Nanobody design against ribosomal protein uS15

A leucine lies between an aspartate and an arginine in the target's C-terminal tail, a hydrophobic side chain among charged neighbours. This tail and the adjoining helices form our site on small ribosomal subunit protein uS15 from Chlorobaculum tepidum. The binder is a nanobody, numbered sequentially along its chain. Every structure and binding effect described here is inferred by computation, and none is measured.

Target sequence: MGLTKEHKTEIITKFGDSATDTGKAEVQVALFTRRITDLTGHLQQHPKDKHSRRGLLMLVGKRKRVLNYLKKVDIERYRKVLADLDLRK

Starting nanobody: QVQLVESGGGLVQSGDSLRLSCTASGRTFNIVLMGWYRQAPGKRRELVADILGKNIIHYADSVKGRFTISRDNTKDTVYLQMNSLKPEDTAVYYCNAYIDSSARKYWGKGTQVTVSS

Here is the predicted structure of the unmutated complex.
């Protein structure tokens, strides 16, 4: 199940510099996180769906890469997005 | 092992309000998403509202303006304030949560809300 337009807009509004800013790292992390939660729920109902499992693994990897990038370029933005999304250790 | 326990359901009349709560217990580190679904008899379970992280809130169109979701991060608790209830809101309401550290979505057992006309 993909993100609805409303879910994307809500995320962009909270983290973006504008309502259409989909390129900002925090926006990307939030969008990936939303997709991960949805797909995880789907796979718990449909555990043999290999396509969705592959997609979930890709999303987790993409989120990690964006977080690693953000950590390198701006440690304070990195820490804030983790706190805002409850992704801290 | 995470348990979600809902409370606050009941029988009310059209126009009344109810407040649902749901508390997560157990290994609850990294609760990234908390929210509410509902299922009426013979219907599919549908999303009512959820919160991603601290404050990214989404509502179903059918409840916008009437329902308010909120979260107390210090108590691992999510609330649903349901105002101006209609008979169409009658359903079992299920709490859910996604915990990133376990990579799992969890569901409560549900609480019945019945709105009489």

In the starting model, the binder's CDR1 meets the tail around that leucine, target L87. CDR2 runs from target E6 to F15 and also reaches R34, D84 and L85. CDR3 lies along the helix bearing target T37 and extends to R63. Framework R71 of the binder forms a salt bridge with target D86. Each mutant is built on the current lead, the best design so far, and compared with it.

Mutant 1. With K105R introduced in CDR3, the predicted affinity of the binder for the target rises. The lysine packs against target G41 and hydrogen bonds through its backbone to Q44. Arginine keeps both contacts and adds a salt bridge to target D38, packing against T37, and hydrogen bonds to T37, including its backbone. Its broad guanidinium group can serve several acceptors at once, which probably outweighs the loss of packing between binder Y98 and target I36. This mutant becomes the current lead.

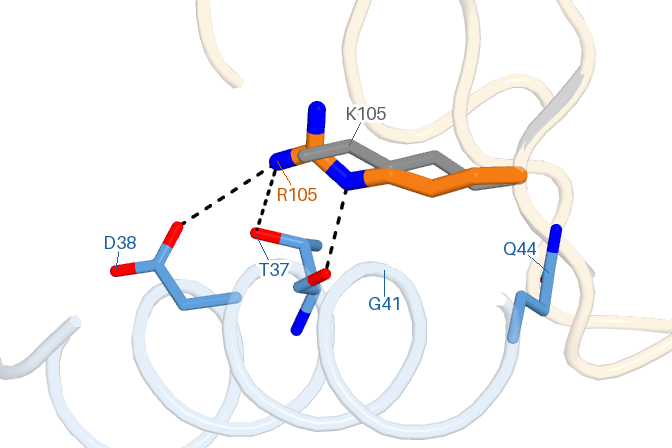
K105R near target T37, D38, G41 and Q44, with the old side chain gray, the new one orange and target residues blue. Dashes in these pictures mark polar contacts in a single prediction; only those that persist from model to model count as bonds in the text.

Mutant 2. One would expect the V32I mutant to bind much more weakly than the current lead. V32, in CDR1, rests against target L87, and with isoleucine there is no reliable model of the complex. The extra methylene may crowd the tail, although without a pose this is conjecture. Valine stays.

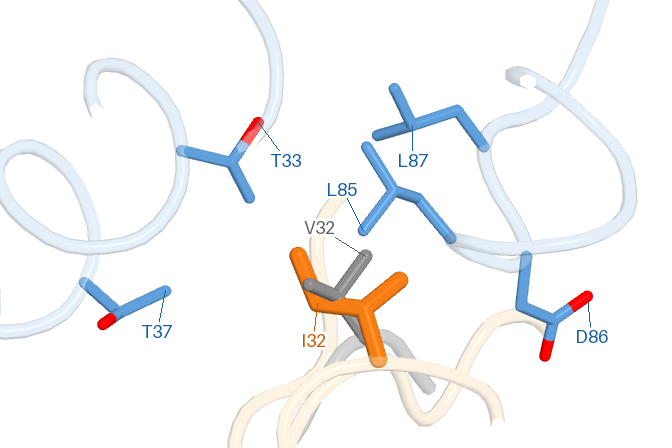
V32I beside target T33, T37, L85, D86 and L87.

Mutant 3. After H58L in CDR2, the binder is predicted to bind about as before. Histidine packs against target E6, H7 and E10 and hydrogen bonds to the latter two, whereas leucine keeps only the packing on H7. Those hydrogen bonds may be worth little on balance, as often happens where water can supply the same partners. The current lead is unchanged.

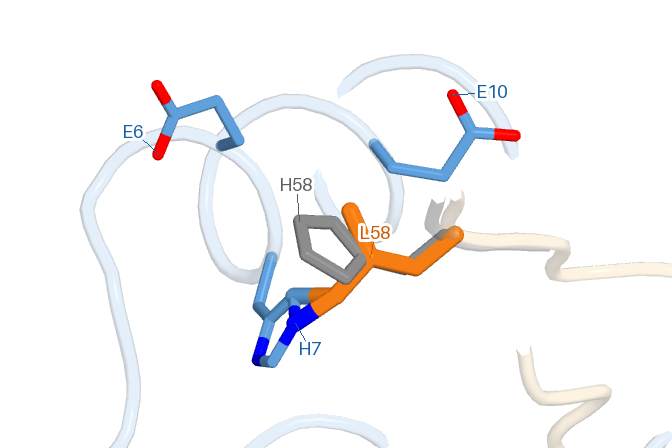
H58L with target E6, H7 and E10.

Mutant 4. For F29W in CDR1, predicted affinity is similar to that of the current lead. Phenylalanine lies against target R88 and K89, and tryptophan against K89 alone. The very end of the target chain may be accommodating enough to accept either ring. The replacement is not kept.

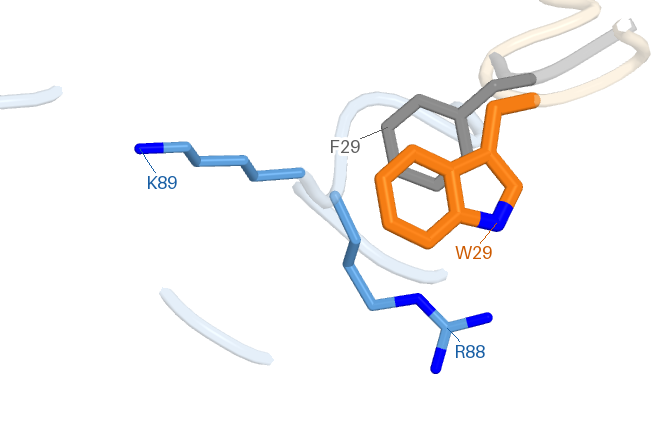
F29W next to target R88 and K89.

Mutant 5. Y98V in CDR3 makes predicted binding far weaker. The tyrosine packs against target T37 and T40, while the valine mutant cannot be placed on the target with confidence. A short, branched side chain probably cannot cover the helix surface that the ring spans. Y98 remains.

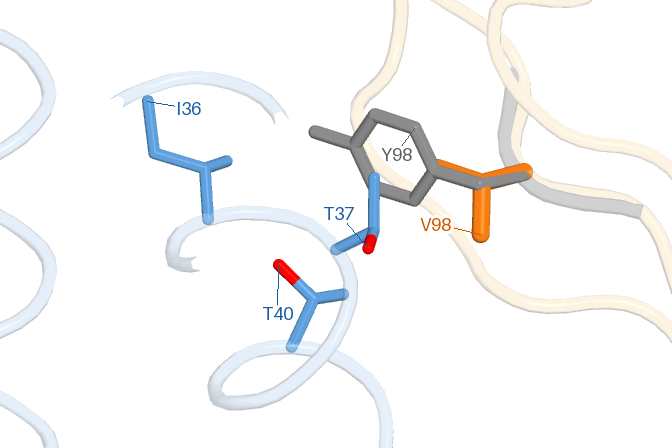
Y98V laid onto the earlier design's pose, with target I36, T37 and T40.

Mutant 6. With I57V in CDR2 and D100L in CDR3 introduced together, predicted affinity rises. Binder position 57 only grazes target E10, before and after. At position 100, leucine keeps the aspartate's packing on target L87 but gives up its salt bridge to R63. Binder N30 also gains a hydrogen bond to target D86, and binder V32 loses its packing on L87. Leucine may be a better neighbour for L87 than a short carboxylate, but neither replacement can be credited alone. Both pass into the current lead.

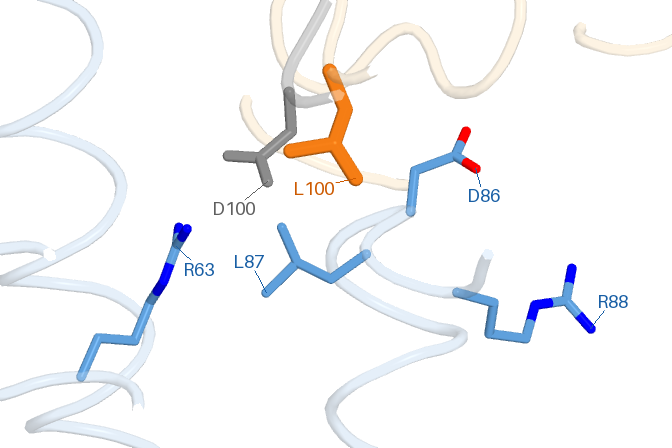
D100L with target R63, D86, L87 and R88.

Mutant 7. One would expect the Y59H mutant to bind about as tightly as the current lead. Either ring at this CDR2 position makes only marginal contact with target E10, so the exchange presumably has little interface to alter. Tyrosine is retained.

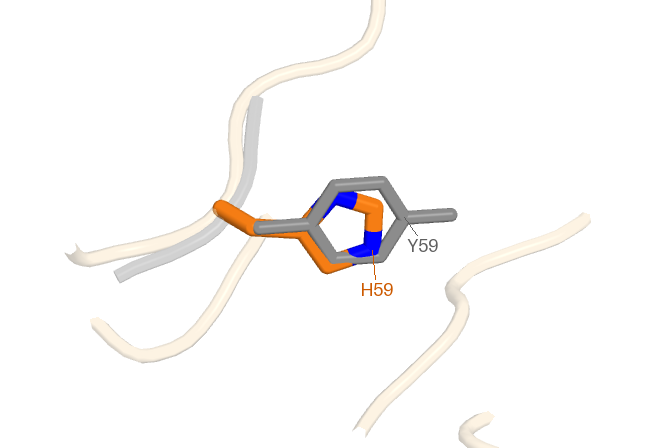
Y59H, with no target residue close enough to be drawn.

Mutant 8. After I31Y in CDR1 and H58Y in CDR2, the binder is predicted to bind much more loosely. I31 just brushes target D86, while H58 packs against and hydrogen bonds to target H7 and E10. The double mutant has no dependable pose. Since leucine is tolerated at 58, lost histidine hydrogen bonds are an unlikely explanation by themselves. Added bulk at either position is plausible, but we cannot say which. Both replacements are dropped.

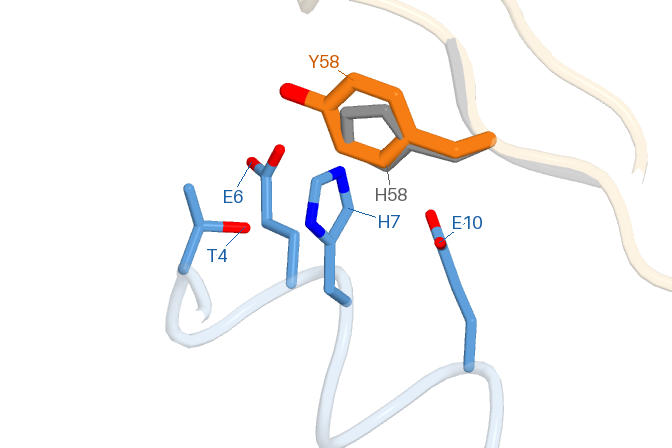
H58Y laid onto the earlier design's pose, near target T4, E6, H7 and E10.

Mutant 9. For L52V in CDR2, predicted affinity falls far below that of the current lead. Leucine packs against target R34 and L85, linking a helix to the tail, and valine yields no convincing complex. Valine is also nonpolar but shorter and branched nearer the backbone, so the problem is probably one of fit. L52 stays.

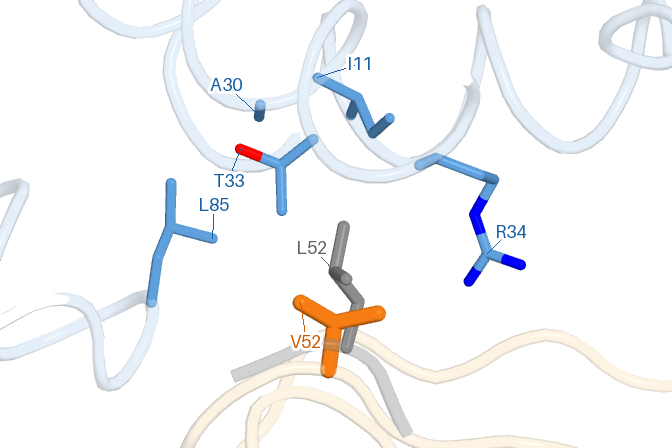
L52V laid onto the earlier design's pose, among target I11, A30, T33, R34 and L85.

Mutant 10. Y98L with L100Y, both in CDR3, makes predicted binding far weaker. In the current lead, Y98 covers target T37 and T40, and L100 meets target L87. Once the residues trade places, no trustworthy pose emerges. Losing the ring at 98 could be enough, given the result with valine, so this says little about tyrosine at 100. Neither replacement is kept.

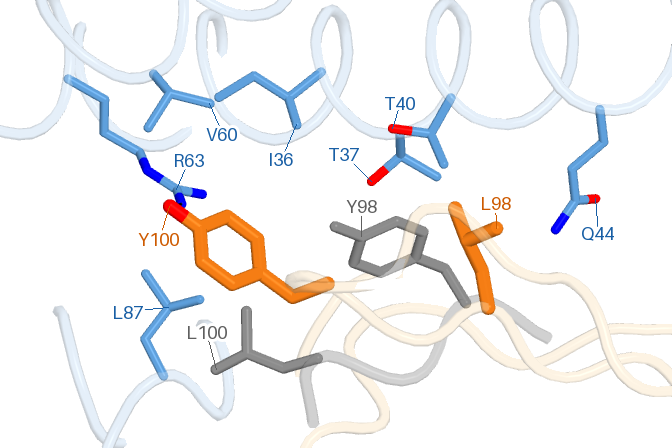
Y98L and L100Y with target I36, T37, T40, Q44, V60, R63 and L87.

Mutant 11. With N30Q in CDR1 and A103V in CDR3 introduced, predicted affinity drops sharply. N30 hydrogen bonds to target D86 and to the backbone of both D86 and R88, while A103 lightly touches target T40 and Q44. The mutant's placement is uncertain. Glutamine carries the same amide farther out, which could spoil the hydrogen-bond geometry, but valine might also crowd the helix. The current lead stands.

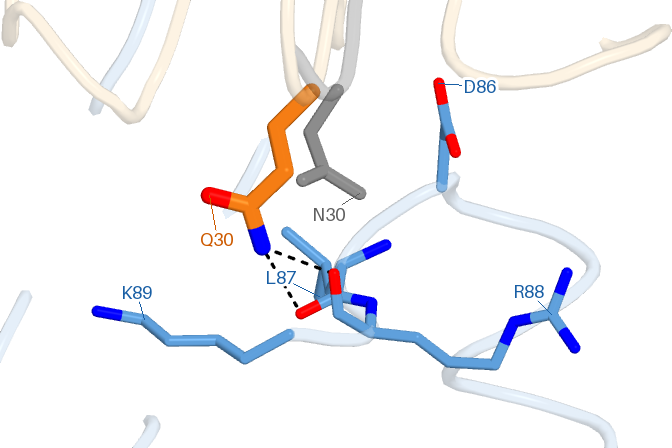
N30Q beside target D86, L87, R88 and K89.

Mutant 12. One would expect the L33F mutant to bind much more weakly than the current lead. This CDR1 leucine has only slight contact with target R34 and T37, yet phenylalanine leaves no credible pose. The old contacts do not explain so large an effect; perhaps the rigid ring lacks room. Leucine is retained.

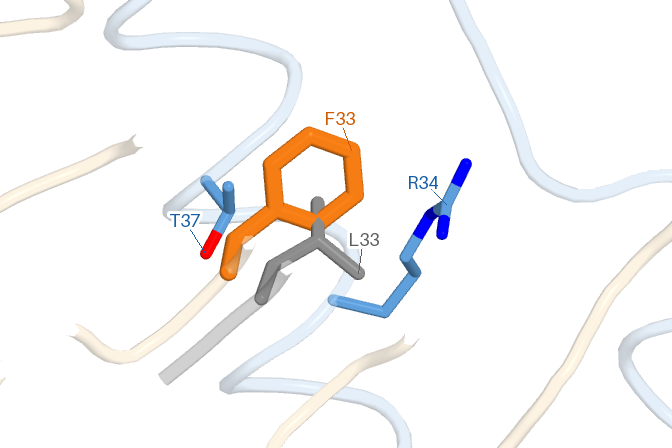
L33F near target R34 and T37.

Mutant 13. After L100E in CDR3, the binder is predicted to bind more tightly. Glutamate keeps leucine's packing on target L87 and restores the salt bridge to target R63, although the hydrogen bond that binder N30 had gained to target D86 disappears. The methylenes of glutamate can lie against L87 while its carboxylate meets the arginine. The original aspartate makes the same kinds of contact, so any advantage over it may lie in reach, though the two are never compared in isolation. E100 joins the current lead.

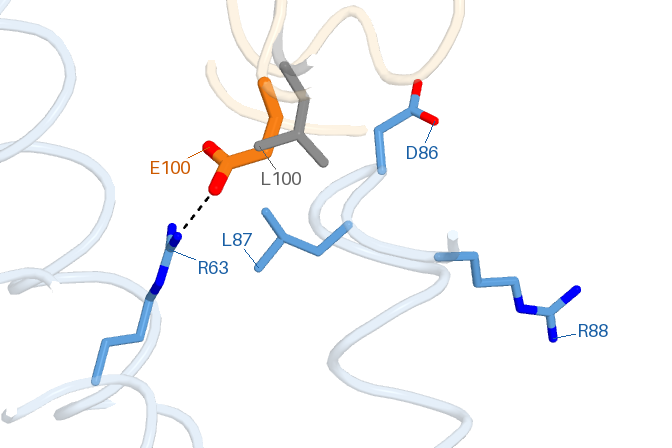
L100E with target R63, D86, L87 and R88.

Mutant 14. For Y98E in CDR3, predicted affinity is far lower than that of the current lead. The ring that packs on target T37 and T40 is gone, and no well-defined complex results. These threonines offer no positive charge to pair with a carboxylate. With valine also failing here, the simplest inference is that this surface needs a broad side chain such as tyrosine. Y98 stays.

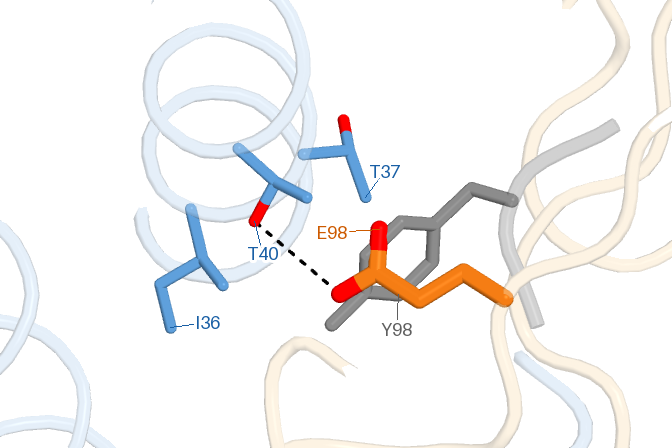
Y98E near target I36, T37 and T40.

Mutant 15. L52W with K54G, both in CDR2, makes predicted binding far weaker. Tryptophan keeps leucine's contacts with target R34 and L85 and adds I11, A30 and T33. Glycine hardly reaches target D84, where lysine has packing and a backbone-to-backbone hydrogen bond. Binder N55 gains a hydrogen bond to target K14, but binder L33 loses its packing on T37, and binder I56 comes away from E10 and I11. The large ring may wedge the surfaces apart, or glycine may loosen the loop. Both replacements are discarded.

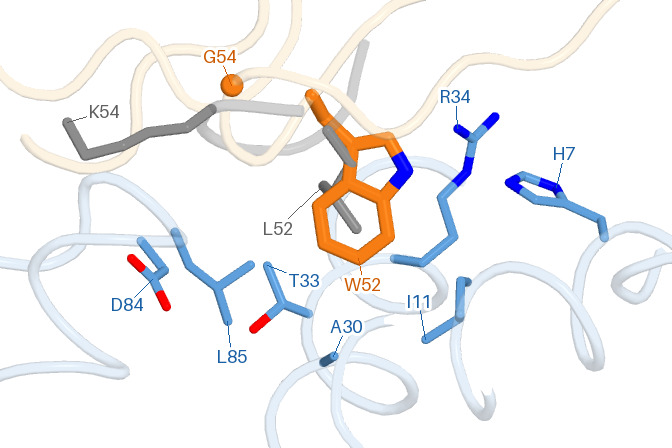
L52W and K54G with target H7, I11, A30, T33, R34, D84 and L85.

Mutant 16. With N30Q in CDR1 and G53D in CDR2 introduced, predicted affinity falls steeply. The binder adopts a different pose. The hydrogen bonds from N30 to the backbone of target D86 and R88 are lost, and Q30 merely skims target K64. G53 sits lightly against target D84 and L85, whereas D53 packs on target V60 and forms a salt bridge with R63. Repulsion from target D84 or a misplaced amide could each disfavor the original pose. Neither replacement is carried forward.

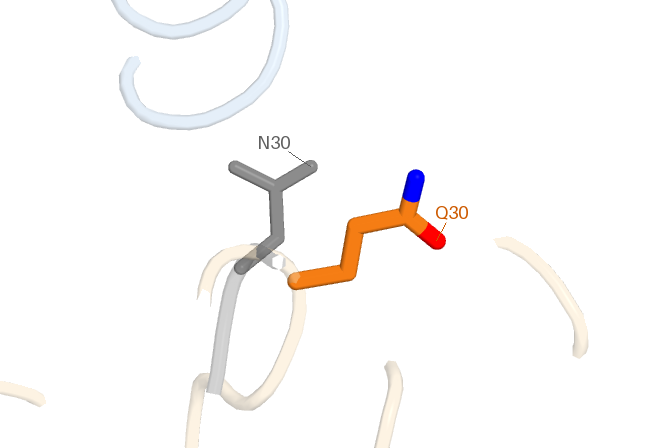
N30Q with the old binder laid onto the new pose and no target residue close enough to be drawn.

Mutant 17. One would expect the N30E mutant to bind more weakly than the current lead. Glutamate packs against target L87 and R88 but loses asparagine's hydrogen bonds to the backbone of D86 and R88. It is longer and cannot donate hydrogen bonds from its side chain. Both glutamine mutants also fare poorly, albeit with other replacements present, which suggests that the tail suits a short amide. N30 remains.

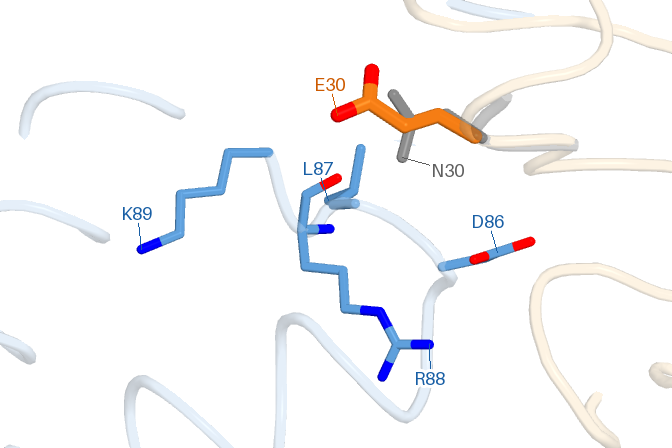
N30E beside target D86, L87, R88 and K89.

The best design overall is mutant 13, which differs from the start by I57V, D100E and K105R. It is predicted to bind far better than the starting nanobody, and its interface is modelled with confidence.

Final nanobody: QVQLVESGGGLVQSGDSLRLSCTASGRTFNIVLMGWYRQAPGKRRELVADILGKNIVHYADSVKGRFTISRDNTKDTVYLQMNSLKPEDTAVYYCNAYIESSARRYWGKGTQVTVSS

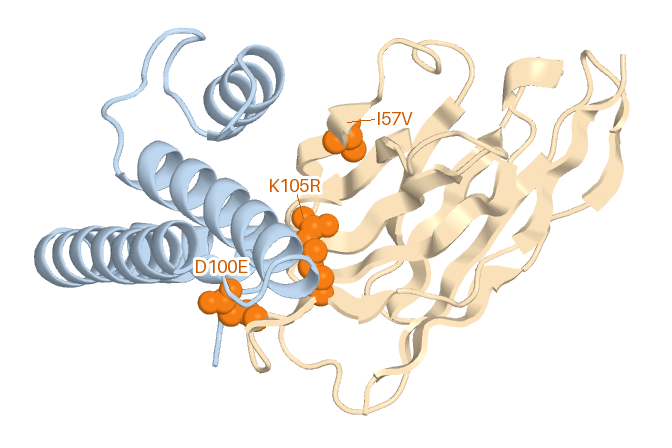
The whole final complex, with the target pale blue, the binder pale orange and side chains that differ from the start as orange spheres.

What does this target want from a binder? The predictions favor charged side chains that also pack: arginine at binder position 105 for target T37 and D38, and glutamate at 100 for target R63 and L87. They favor tyrosine at 98 over target T37 and T40, leucine at 52 against R34 and L85, and asparagine at 30 for the tail's backbone. Salt bridges from binder D50 to target R34 and binder R71 to target D86 appear in both the starting and final models, as does binder I56 packing around target I11 and F15, but these positions are untested.

Binder positions 29, 58 and 59 accept the single replacements tried, with no predicted gain. The predictions argue against enlarging V32 or L33, shortening L52, removing the ring at 98, or putting a longer, acidic side chain at 30. Across the middle of this site, they favor a close match in shape, and even a conservative replacement can be costly.